# Ranking minibinder variants against a YEATS domain-containing protein

The target is a YEATS domain-containing protein: MENQCTVQVKLELGHRAQLRKKVTSEGFTHDWMVFVRGPETGDIQHFVEKVVFRLHESFPKPKRVCKEPPYKVEESSYAGFLMPIEVYFKNKEEPKKVCFNYDLFLNLEGNPPVNHLRCEKLTFNNPTKEFRRKLIKAGGVRLTDTQAGSLH

The starting minibinder is: GYKPKKLEELPEDIRKKAEDLMDIAQEKLKDKVENSDSPFVDAEIEYKGKIYMAILYPAAGRLNIYDLESGKPVFQILFKGDEIWVLAKQ

All structures and binding effects described here are computed predictions, not laboratory measurements.

## Step 1: Y2->T, F40->D, Q76->M

How does the binder respond to loop mutations Y2->T and F40->D with strand mutation Q76->M?

Result: Predicted binding is far weaker, so the start remains the template, the best design so far. Y2 lies against target H30, A79 and L106 through L108, whereas T2 holds no lasting contact. D40 hydrogen-bonds to target H116, and M76 meets target L108 as binder L78 and L87 lose it. The missing tyrosine is a plausible cause but is not isolated.

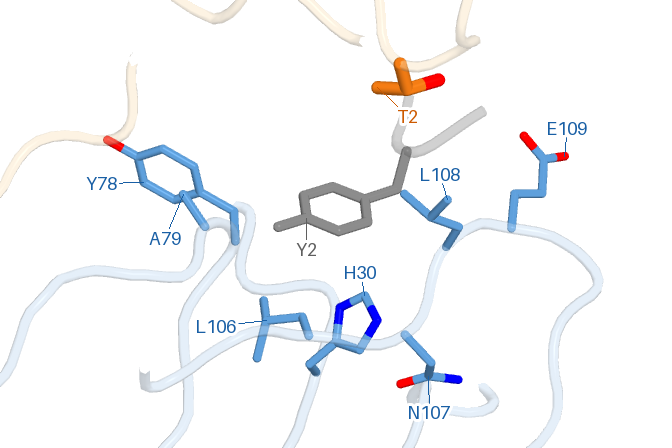
Y2->T, with the old side chain gray, the new one orange, and target residues including H30, A79 and L108 blue. Only one of the repeated predictions is pictured each time, with dashes for its possible hydrogen bonds; the discussion ignores those that don't recur across predictions.

## Step 2: Y66->E

What does Y66->E do on the binder's third strand?

Result: The variant is a far poorer predicted binder. Y66 rests against target F81, L82 and D103 and hydrogen-bonds to D103; with glutamate, the binder cannot be placed reliably. The mutation probably both uncovers a hydrophobic patch and brings two negative charges together.

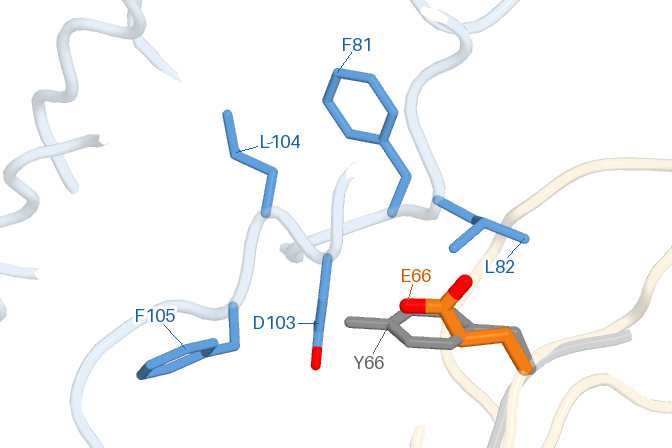
Y66->E laid onto the template's pose, near target F81, L82 and D103.

## Step 3: Y57->N, Q76->L

How do the strand mutations Y57->N and Q76->L fare together?

Result: The predicted effect is negative. Y57 hydrogen-bonds to target D103 and leans on H116, while N57 only grazes H116. L76 loses glutamine's faint contacts. The binder shifts, gaining hydrogen bonds to target N101 and E120 but loosening its Y2 contacts.

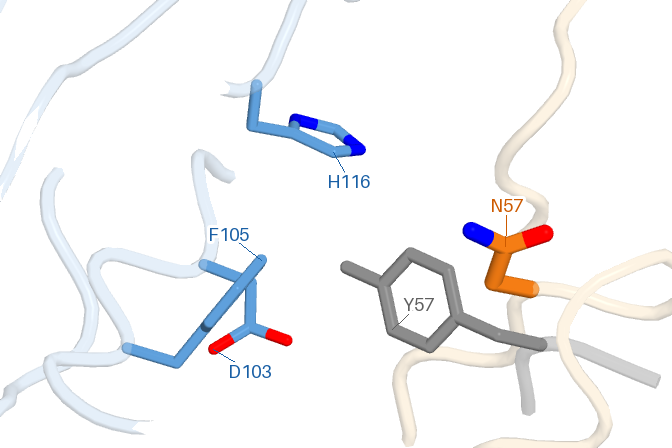
Y57->N beside target D103, F105 and H116.

## Step 4: R62->I, L87->K

What follows from R62->I on the third strand and L87->K on the fifth?

Result: This pair is inferior by the score. I62, like arginine, only brushes target F105, and K87 still meets target L108. Placing a charge beside that leucine may be costly, though the contacts offer no clear explanation.

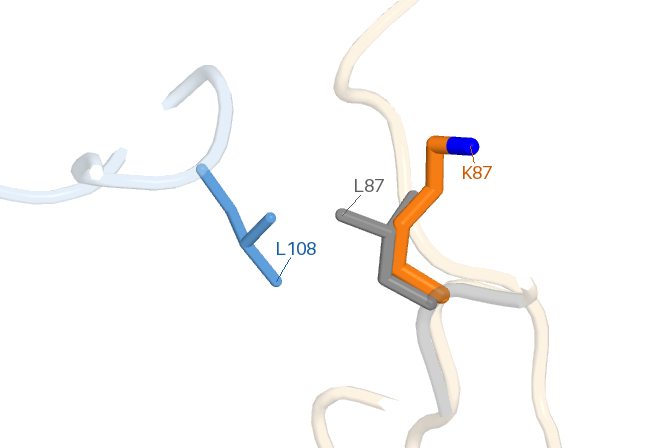
L87->K beside target L108.

## Step 5: Y2->M, Y66->G, Q76->Y

Where does the combination of Y2->M, Y66->G and Q76->Y rank?

Result: It is far inferior by the score, and no reliable pose emerges. Two tyrosines with broad target contacts disappear together. Removing the Y66 ring may be enough, judging by step 2, but the three effects cannot be separated.

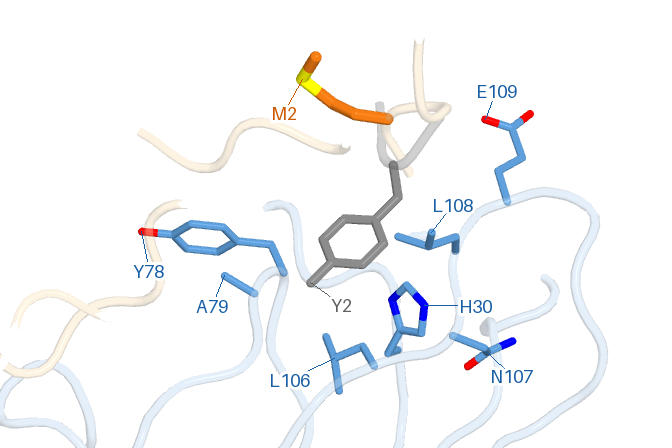
Y2->M laid onto the template's pose, near target H30, A79 and L108.

## Step 6: Y57->N

What does Y57->N do alone?

Result: Predicted binding is about the same, and the template stays. The tyrosine's contacts with target D103 and H116 vanish, but the binder shifts so that its S38 and D42 hydrogen-bond to target E120 and N101, perhaps compensating. This points to Q76->L as the liability in step 3, at least alongside N57.

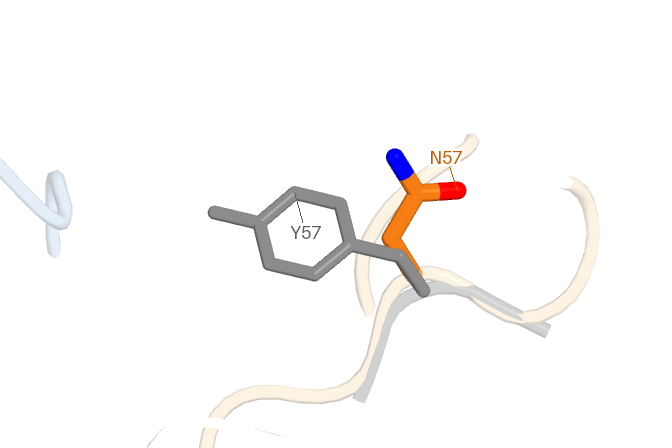
Y57->N, with the old binder laid onto the new pose and no target residue close enough to draw.

## Step 7: I55->Y, Y66->L, L68->V

How do strand mutations I55->Y and Y66->L perform with loop mutation L68->V?

Result: They make a poorer predicted binder. L66 keeps contact with target F81 and L82 but cannot hydrogen-bond to D103. Y55 adds contact with target L82 and a bond to the N101 backbone, while binder M53 and V68 lose touch with L82. The new tyrosine apparently does not make up for these losses.

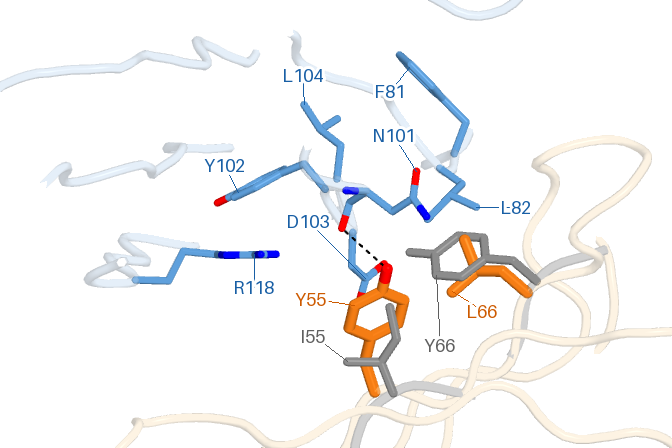
Y66->L and I55->Y near target F81, L82, N101 and D103.

## Step 8: R62->M

What is the effect of R62->M on the third strand?

Result: Predicted binding is stronger, and this variant becomes the template. Methionine settles against target F105, which arginine only skims, and binder Q76 gains a hydrogen bond to the target L106 backbone. A flexible, nonpolar chain seems to suit this ring, which the shorter, branched isoleucine of step 4 hardly reaches.

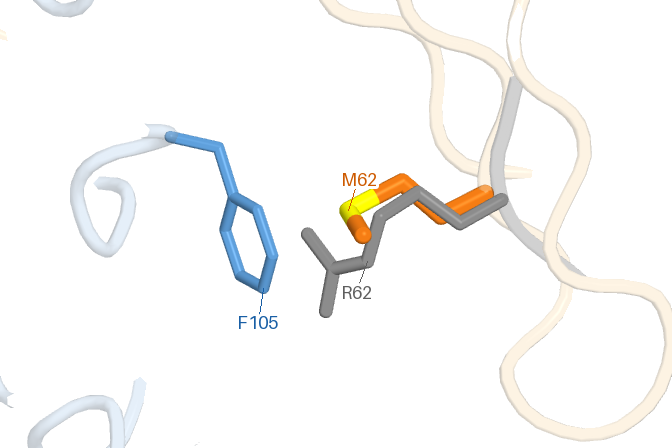
R62->M beside target F105.

## Step 9: P39->D, A60->K

What happens when P39->D and A60->K add charges to binder loops?

Result: The predicted effect is positive, and both mutations join the template. Neither old residue has a lasting contact; D39 now grazes target H116 and L117, and K60 grazes target L108 and H116. Binder M62, Q76 and K80 gain contacts along target N107 to E109, while Y2 loses target H30, A79 and G80. The benefit may therefore be indirect.

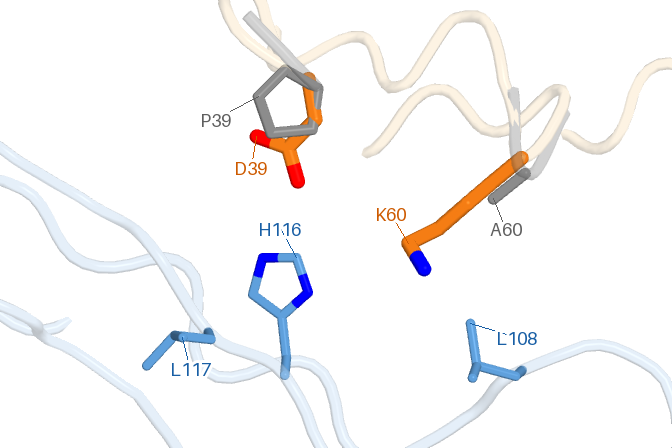
P39->D and A60->K near target L108, H116 and L117.

## Step 10: Y2->H, M62->T

How does the template compare with a variant carrying Y2->H and M62->T?

Result: The variant is a poorer predicted binder. H2 gives up the tyrosine's contacts with target N107, E109 and N111, and T62 loses target F105 and L108. Both replacements are smaller and more polar, so they probably cover this surface less well.

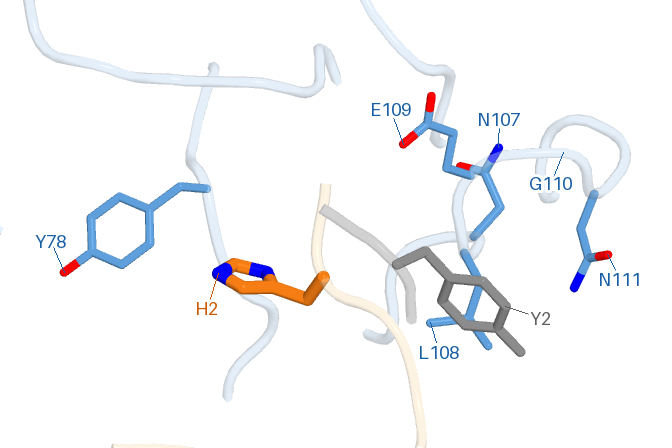
Y2->H near target N107, E109 and N111.

## Step 11: F40->D

What does the loop mutation F40->D do by itself?

Result: Predicted binding is weaker. F40 lies against target R118, whereas aspartate only skirts H116 and R118. Despite the opposite charges, no salt bridge appears, suggesting that this arginine is better served by a broad aromatic face.

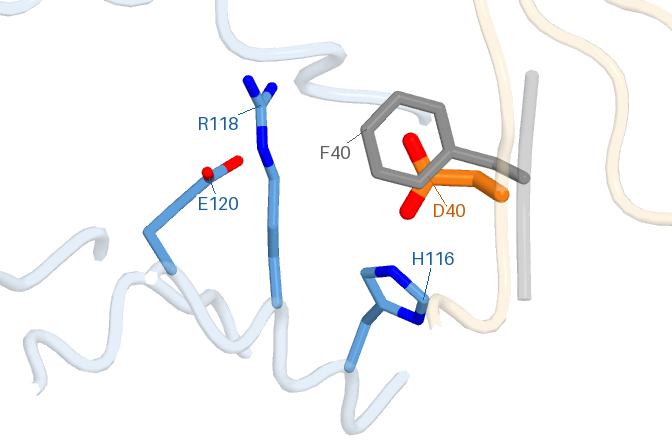
F40->D near target H116, R118 and E120.

## Step 12: K72->S, P73->L, K89->I

What comes of K72->S and P73->L in a loop, with K89->I on the fifth strand?

Result: The variant is superior by the score and becomes the template. S72 hydrogen-bonds to target H56, which lysine merely rests against. L73 touches target G80 more lightly than proline, and position 89 trades a glancing contact with target N107 for one with A79. Binder Y2 regains target H30, A79 and G80 as several contacts from step 9 lapse. The new bond and reseated tyrosine may both help, but no mutation earns sole credit.

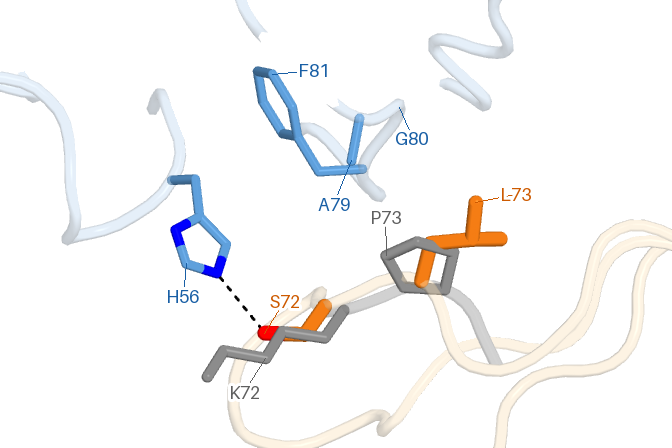
P73->L and K72->S near target H56, G80 and F81.

## Step 13: K3->L, I55->V, Y57->G

How does loop mutation K3->L combine with I55->V and Y57->G on the second strand?

Result: The predicted effect is strongly negative. L3 and V55 still meet target E109 and D103, respectively, but G57 loses target D103, F105 and H116. Since step 6 tolerates asparagine here in an earlier template, ring loss may not be the whole cause. Glycine may also loosen the strand, and the other mutations may contribute.

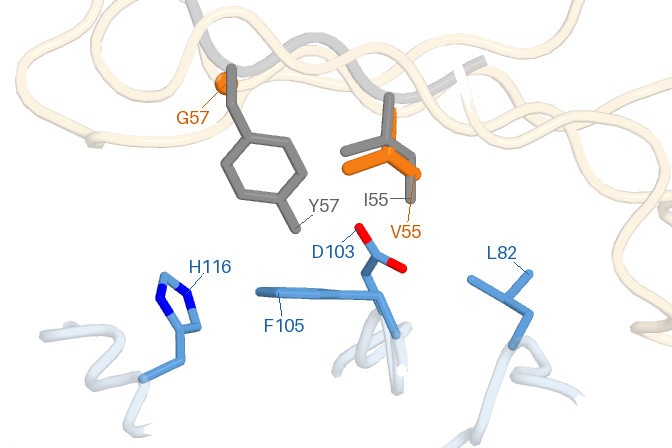
Y57->G and I55->V near target D103, F105 and H116.

## Step 14: I55->T, K60->M, N64->R

What do strand mutations I55->T and N64->R yield with loop mutation K60->M?

Result: Predicted binding is far weaker. R64 replaces asparagine's hydrogen bond to target D103 with a salt bridge, but T55 scarcely reaches D103 and M60 loses lysine's faint contacts. Binder Y2 again leaves target H30, A79 and G80, although step 9 tolerates that. The contacts do not explain so large a drop; crowding by arginine is one possibility.

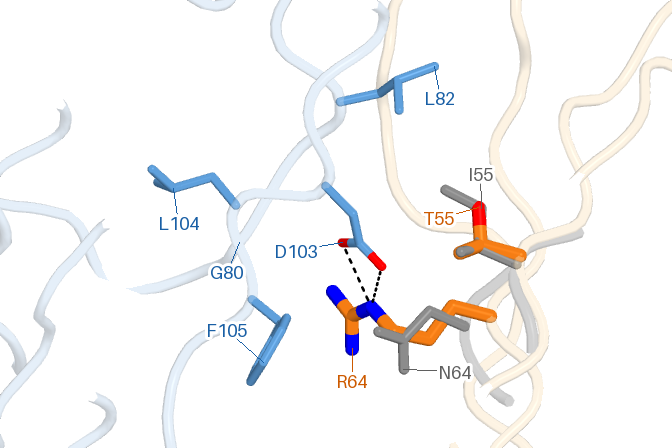
N64->R and I55->T near target L82, D103 and F105.

## Step 15: K60->L, L87->F

Where do K60->L and L87->F leave the design?

Result: It is about level by the score, so the template stays. F87 meets target L108 just as leucine does, and L60 loses only glancing contacts with target F105 and H116. Position 87 appears to accept either hydrophobic side chain.

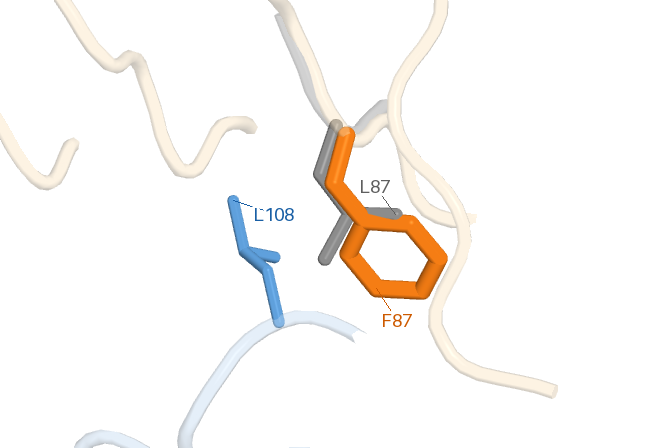
L87->F beside target L108.

## The design with P39->D, A60->K, R62->M, K72->S, P73->L and K89->I

The best design is the template from step 12, a far better predicted binder than the start, with a confidently modelled interface.

Its sequence is: GYKPKKLEELPEDIRKKAEDLMDIAQEKLKDKVENSDSDFVDAEIEYKGKIYMAILYPAKGMLNIYDLESGSLVFQILFKGDEIWVLAIQ

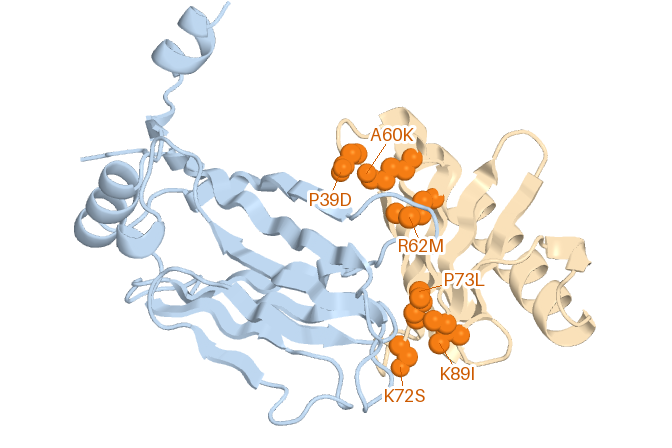
The final complex, with the target pale blue, the binder pale orange and side chains that differ from the start as orange spheres.

## What this target wants from a binder

The predictions favor tyrosine at binder position 66, covering target F81 and L82 while hydrogen-bonding to D103. Binder N64 and Y57 offer the same aspartate neutral hydrogen bonds, although asparagine is tolerated at 57 with a shifted pose. Nonpolar M53 and I55 support this patch, and the G71 backbone bonds to that of target L82.

Single mutations also support an aromatic ring at 40 against target R118 and a flexible, nonpolar chain at 62 against target F105. Combined mutations suggest, less firmly, tyrosine at 2 along the target loop around L108, glutamine at 76 for the target L106 backbone, serine at 72 for target H56, and a hydrophobic residue at 87.

The predictions most clearly disfavor acidic replacements for the rings at 66 and 40. Smaller residues at 2, glycine at 57, arginine at 64 and lysine at 87 also deserve caution, though each appears only alongside other mutations.